Changing a minibinder one residue at a time against a Cucumis pectinesterase inhibitor domain

The target is a pectinesterase inhibitor domain-containing protein from Cucumis, and the sequence used here may represent just one domain of it. The site of interest is a helical stretch with adjoining loops, where small and hydrophobic side chains lie among lysines and threonines. The binder is a helical miniprotein of 74 residues.

Target sequence: MISSNLNFGVFLFGFLLSNNVIPLNADTILSNIDTLASNICPQTSNPSFCASILENANNIDLKALIAYSLKLAHTNAGKSMTLAKALAVLTTNTLLKKQYLFCFENYDEAMCDIEKAKNDLVFGDYSGVNLAISDAMMIADDCHDSFKQPLKDMSLLPNNTKMLKDIYSIILVISSILPKNI

Starting binder sequence: DDDDDDDFEELYEILAGMSAEELIDFIPVVIRRRRSGGIDDDTIDRVISIVQAIMEPYDDDDRRLIEAALRRLQ

Backbone model:
């Protein structure tokens, strides 16, 4: 599949031609995971994490990469939701309990956003995916910001939130470069 | 009085809803929270009792990992 049309596609995206210093005379194969990571991951919030996720997905199809990343986000958000609820039940400090319940509600809402994005992806609505995950990103910030209070409670929720945001960043970058649906 | 039974039932339902992997990851979080305060000893005892009950059908490897984590919690 060494197609001159692939090079024309890259050429039509002028910035890619200027960035594709080595088009390898139209023999460049965009099916290589390392090449795809080079084009996508620098735009994400965590390029090394992005590269590892793309290697684990082992798939050059951008729709499939969104699907894989949504699966990871769903798993992470679900675990975080369960953790937040368990911490809320366990904690005797009233303010910490309210903060954990707030995060539980936020992760529950993020689960709805992720499910909407999965449905939008099935229909090729990449703008819908981007909108849903942008909302999920804002929700993650709300929970994270709630732990900036001076209670000094060191839970795993901040780490989980960071990983979730890094997964969302991959989805946002890929969904923004795919063609919009009409 | 009866509120303690309701809290136990709620905690049981949450923990029983966890997969073995989630439970293995959860126990270190409880250990960290106990060291920083905010979880009383009665609650820790309830967590231990509940986990011992729900892990009985788990495979040997998962049970072994959970038992090791529970020892650190005690």
């Amino acid at each position: 599949m060494i197609s001159s049309n692939l090079n024309f596609g890259v050429f039509l995206f002028g910035f890619l031609l200027s960035n594709n210093v080595i088009p390898l005379n139209a023999d460049t194969i965009l099916s290589n995971i390392d090449t795809l990571a080079s084009n996508i991951c620098p735009q994400t919030s965590n390029p090394s994490f992005c590269a590892s996720i793309l290697e684990n997905a082992n798939n050059i199809d951008l729709k499939a990469l969104i699907a894989y990343s949504l699966k990871l986000a769903h798993t992470n958000a679900g675990k975080s939701m369960t953790l937040a609820k368990a911490l809320a039940v366990l904690t005797t400090n009233t303010l910490l309990k309210k903060q954990y319940l707030f995060c539980f509600e936020n992760y529950d809402e993020a689960m709805c956003d992720i499910e909407k994005a999965k449905n939008d992806l099935v229909f090729g609505d990449y703008s819908g995916v981007n909108l849903a995950i942008s909302d999920a990103m804002m929700i993650a910030d709300d929970c994270h910001d709630s732990f900036k209070q001076p209670l000094k409670d060191m839970s795993l929720l901040p780490n989980n939130t960071k990983m979730l945001k890094d997964i969302y960043s991959i989805i946002l970058v890929i969904s923004s470069i795919l063609p919009k649906n009409i | 009085d009866d509120d303690d039974d309701d809290d136990f039932e709620e905690l049981y339902e949450i923990l029983a809803g966890m997969s073995a992997e989630e439970l293995i990851d959860f126990i270190p979080v409880v250990i960290r929270r106990r060291r920083s305060g905010g979880i009383d000893d009665d609650t820790i005892d309830r967590v231990i009792s509940i986990v011992q009950a729900i892990m009985e059908p788990y495979d040997d490897d998962d049970r072994r990992l959970i038992e090791a984590a529970l020892r650190r919690l005690q």

All structures and outcomes described here are computed, and none has been tested by experiment. Each design makes one change to the best binder so far, called the incumbent, and is compared with it. The first incumbent is the starting binder, which cannot be placed on the target with confidence.

The first design makes the change p.Ile39Leu in a binder loop, where the isoleucine has no dependable contacts. In this variant, predicted recognition of the target is about the same. The binder's position remains uncertain, and exchanging one hydrophobic side chain for its isomer is perhaps too mild to settle it. The incumbent stays.

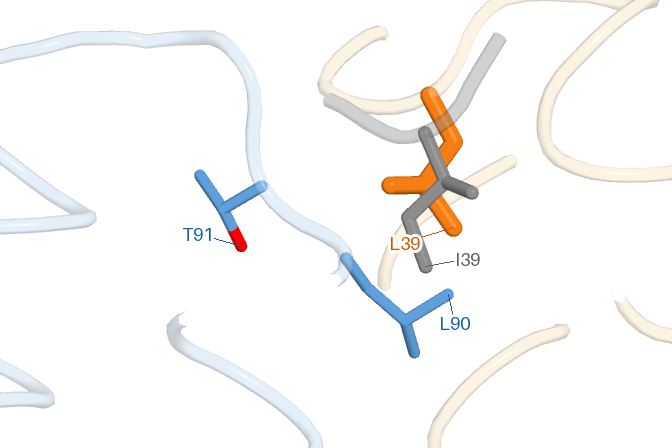
The p.Ile39Leu change with target Leu90 and Thr91, showing the old side chain in gray, the new one in orange and target residues in blue. These views use one predicted model apiece and draw its polar contacts as dashes; the text counts only contacts that most of the models share.

The next design tries p.Arg32Lys in the binder's helix 2, at an arginine with no established partner. Modelled binding holds steady. The lysine grazes target Met154, but keeping the positive charge on a slimmer side chain seems to offer nothing in this background, and the change is not kept.

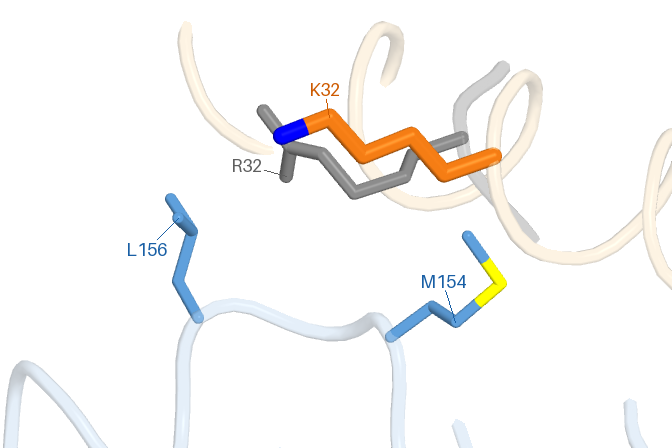
The p.Arg32Lys change with target Met154 and Leu156.

The change p.Glu21Ala removes an acidic side chain from helix 2, again one whose contacts cannot be assigned. It appears inconsequential for predicted binding. Alanine suits a helix but offers little surface to a partner, and no reliable docking arrangement emerges. Glu21 stays.

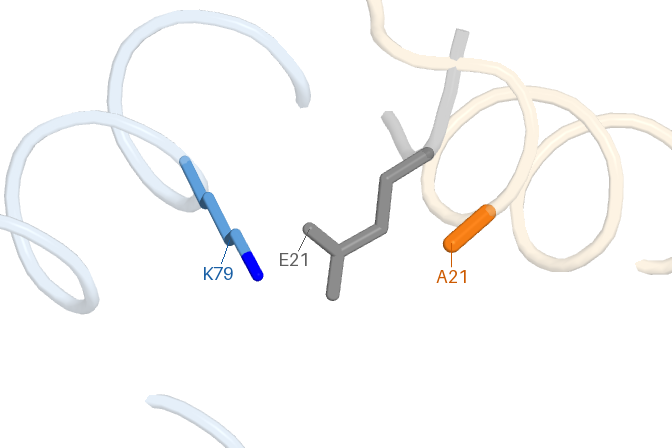
The p.Glu21Ala change with target Lys79.

In helix 1, p.Ile14Glu replaces a hydrophobic residue, as yet without a known partner, with a charged one. Under this variant, interaction with the target is predicted to be disfavored. The placement is still uncertain, so contacts cannot explain the loss, although a carboxylate would be costly if this position needs to be buried. Ile14 is retained.

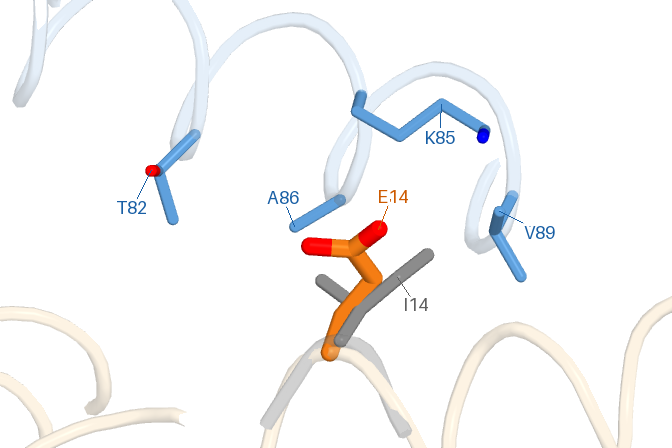
The p.Ile14Glu change with target Thr82, Lys85, Ala86 and Val89.

The change p.Asp25Glu lengthens an acidic side chain in helix 2 that has no defined contact. Computed recognition of the target is essentially unchanged. The extra methylene group adds reach without yielding a trustworthy complex, and the incumbent stands.

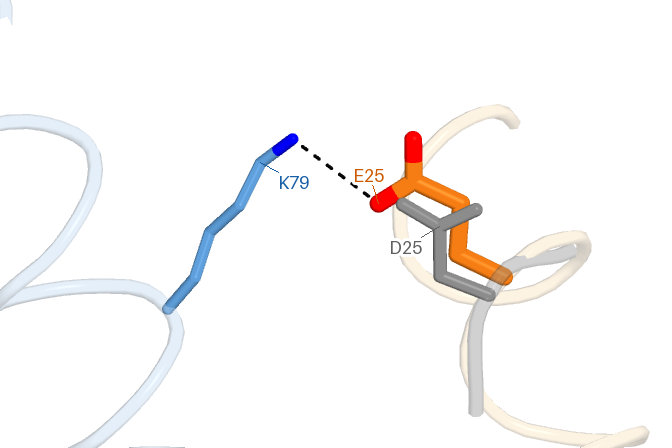
The p.Asp25Glu change with target Lys79.

The following design makes the same exchange in helix 3, p.Asp42Glu, at another aspartate with no identifiable partner. Binding stays level in the model. The binder is still not anchored, which suggests that the length of this acid is not what limits it. Asp42 remains.

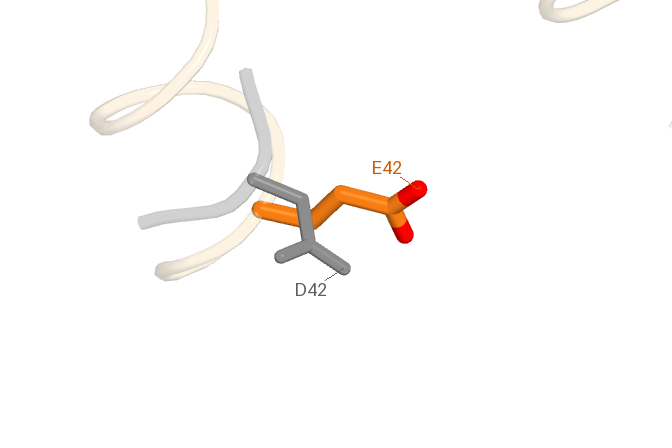
The p.Asp42Glu change, with no target residue close enough to be drawn.

The change p.Arg33Met swaps a charged helix 2 residue, whose contacts are likewise unresolved, for a flexible nonpolar one. Placed in the incumbent, it proves strongly favorable to predicted binding. Met33 rests against target Leu90 and Thr91, and the binder now has a placement from which contacts can be read. The likely reason is that methionine can mold itself to the leucine and the threonine's methyl group, whereas burying arginine there would strip water from a charge without compensation. This design becomes the incumbent.

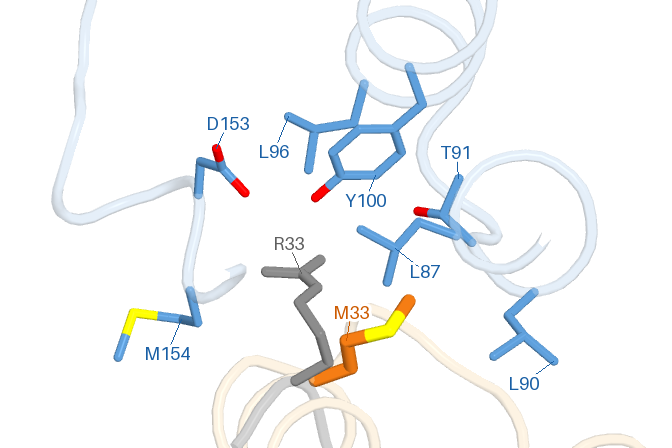
The p.Arg33Met change with nearby target residues, including Leu87, Leu90, Thr91 and Met154.

In the new incumbent, binder Glu21 forms a salt bridge with target Lys79, and p.Glu21Asp shortens that side chain while keeping its charge. The interaction is expected to be largely unaffected. Asp21 makes no persistent contact with the target, so the bridge is lost at no evident cost. It probably contributes little, as is common for ion pairs exposed to water. The change is not carried forward.

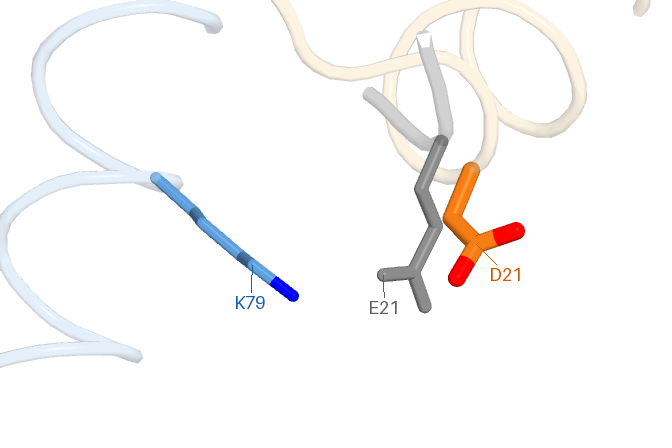
The p.Glu21Asp change with target Lys79.

The change p.Leu11Met alters a helix 1 leucine that lies against target Val89 and Leu90. In this variant, predicted recognition is poorer. Met11 touches the same residues, and binder Val47 even gains contact with Leu90, so the contacts alone do not account for the decline. One possibility is that branched leucine fits this spot more snugly and gives up less freedom on binding. Leu11 stays.

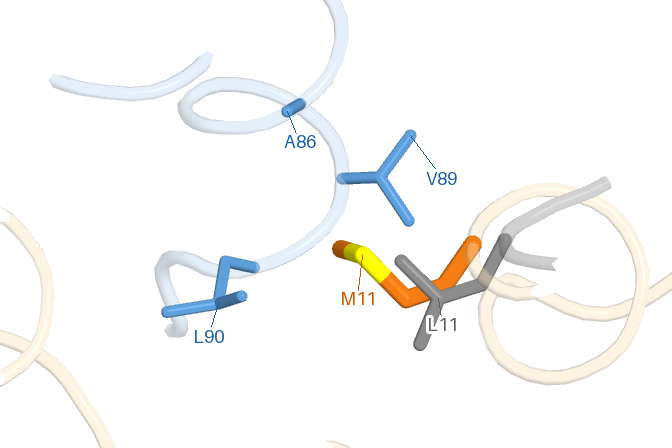
The p.Leu11Met change with target Ala86, Val89 and Leu90.

Next comes p.Val47Ile in helix 3, where the valine only brushes target Leu90. Modelled binding drops. Ile47 does make fuller contact with Leu90, but the added methyl group may crowd the other binder side chains gathered around that leucine. More contact need not mean a better fit, and Val47 is kept.

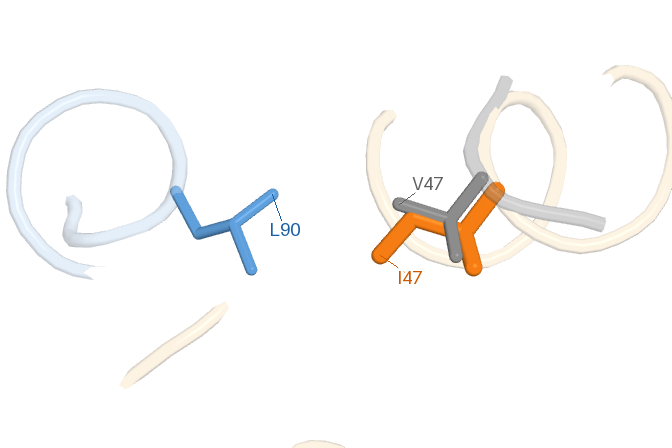
The p.Val47Ile change with target Leu90.

Binder Glu22, in helix 2, lies alongside target Lys79, and p.Glu22Asn makes it shorter and neutral. The change seems to make little difference to predicted binding. Asn22 still touches Lys79, which now also forms a salt bridge with binder Asp25. The lysine can evidently find another acidic partner without any net benefit, and the incumbent is unchanged.

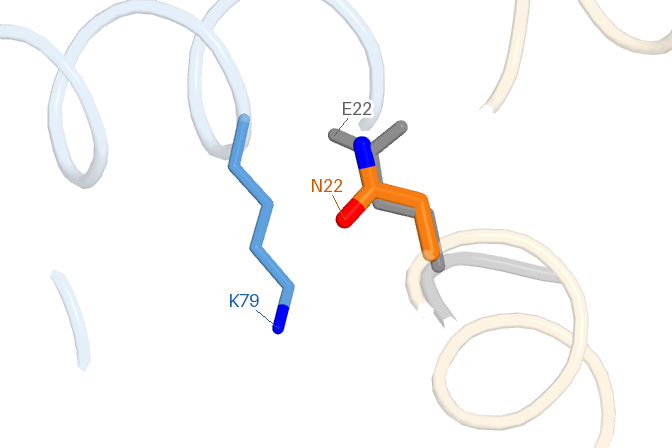
The p.Glu22Asn change with target Lys79.

At the same position, p.Glu22Gln neutralizes the glutamate beside target Lys79 while preserving its length. Under this variant, the interaction is predicted to be favored. Gln22 lies against Lys79 much as its predecessor does, so the contacts do not reveal why. Since asparagine brings no gain, removing the charge is not enough by itself. Glutamine may succeed by combining a neutral amide, in an acid-rich helix, with longer reach and better helix propensity than asparagine. This design is the new incumbent.

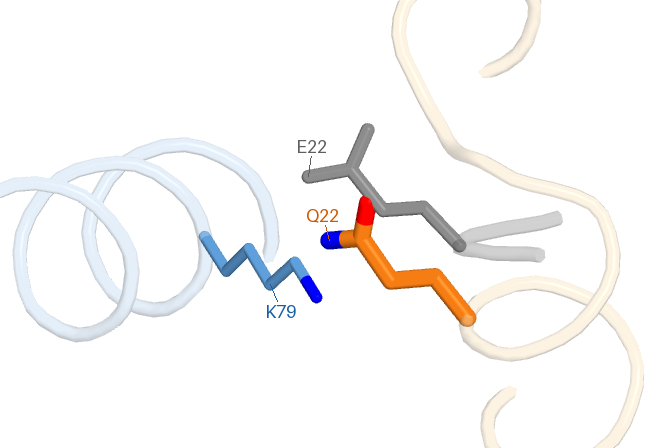
The p.Glu22Gln change with target Lys79.

The change p.Glu10Trp puts a large aromatic group in helix 1, in place of a glutamate that forms a salt bridge with target Lys85. Computed recognition of the target is much poorer. Trp10 leans on Lys85 but cannot pair with its charge. The lost bridge is a likely cause, although the bulk of the indole ring may also contribute, and this one variant cannot separate the two. Glu10 is retained.

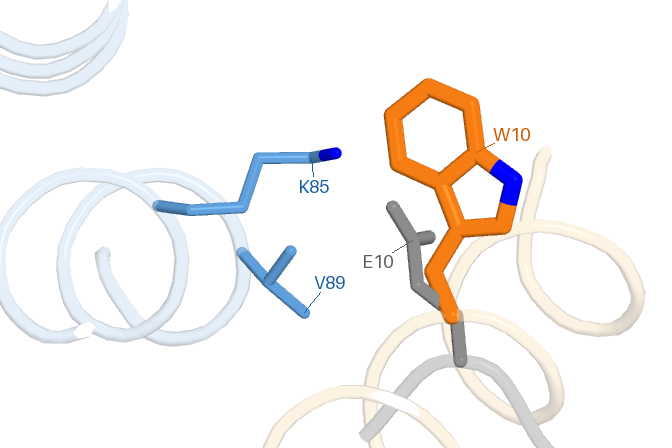
The p.Glu10Trp change with target Lys85 and Val89.

The change p.Arg32Lys now returns, in a binder carrying Met33 and Gln22. Here Arg32 touches target Met154 and forms a hydrogen bond to its backbone. Modelled binding rises sharply. Lys32 lies against target Leu156 instead, and new contacts appear elsewhere: binder Ile14 meets target Val89, binder Val29 meets Leu156, and binder Met33 reaches Leu87. Giving up the arginine's hold on Met154 probably lets the binder settle more closely onto the hydrophobic surface. The same change is neutral in the starting binder, presumably because there is no settled interface to refine. This design takes over as the incumbent.

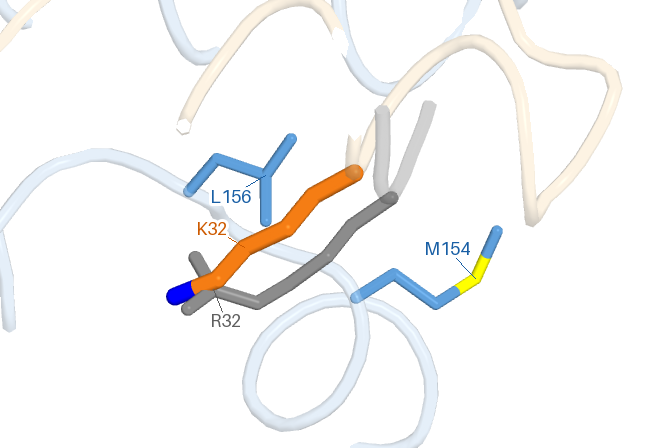
The p.Arg32Lys change with target Met154 and Leu156.

The change p.Asp25Gln replaces a helix 2 aspartate that has no lasting contact with the target by a longer, neutral residue. It appears unfavorable to predicted binding. Gln25 only skims target Leu156, which does not explain the loss. The aspartate's charge may help at a distance, perhaps through attraction to target Lys79. Asp25 stays.

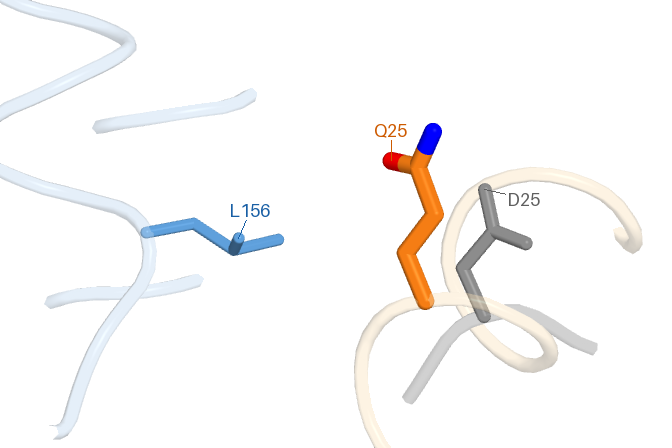
The p.Asp25Gln change with target Leu156.

The best design overall carries p.Glu22Gln, p.Arg32Lys and p.Arg33Met. Its predicted binding is far better than that of the starting binder, and its interface is modelled with confidence.

Final binder sequence: DDDDDDDFEELYEILAGMSAEQLIDFIPVVIKMRRSGGIDDDTIDRVISIVQAIMEPYDDDDRRLIEAALRRLQ

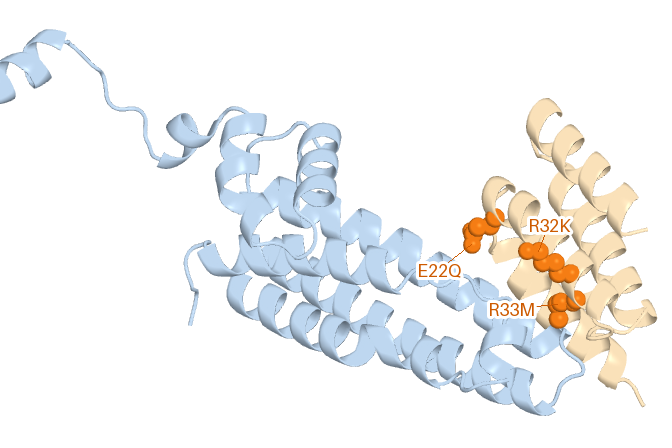
The final complex, with the target in pale blue, the binder in pale orange and the side chains that differ from the start as orange spheres.

The predictions favor a binder that covers the hydrophobic surface around target Leu90 with well-fitted nonpolar side chains. Binder Met33 is central, touching target Leu87, Leu90, Thr91 and Leu156. From helix 1, Leu11 meets Val89 and Leu90, while Ile14 covers Lys85, Ala86 and Val89, which may explain why glutamate fares worse at position 14. Binder Phe26 lies over Leu83, Ala86 and Leu90, Met18 touches Thr82, and Ile39 and Thr43 also adjoin Leu90. The backbone of binder Gly38 forms hydrogen bonds with target Thr92. Of these last five binder positions only 39 is varied, and only before the placement settles, so their requirements are inferred from the structure.

Around this core, the predictions favor glutamate at binder position 10 to pair with target Lys85, glutamine at 22 beside Lys79, and lysine at 32 joining Val29 against Leu156. They also prefer aspartate to glutamine at 25, while the salt bridge from position 21 appears dispensable. They argue against arginine at 33, arginine at 32 once Met33 is in place, an acid at 14 and tryptophan at 10. Even the conservative substitutions of methionine at 11 and isoleucine at 47 lower predicted binding, so near target Leu90 the shape of a side chain seems to matter as well as its hydrophobicity.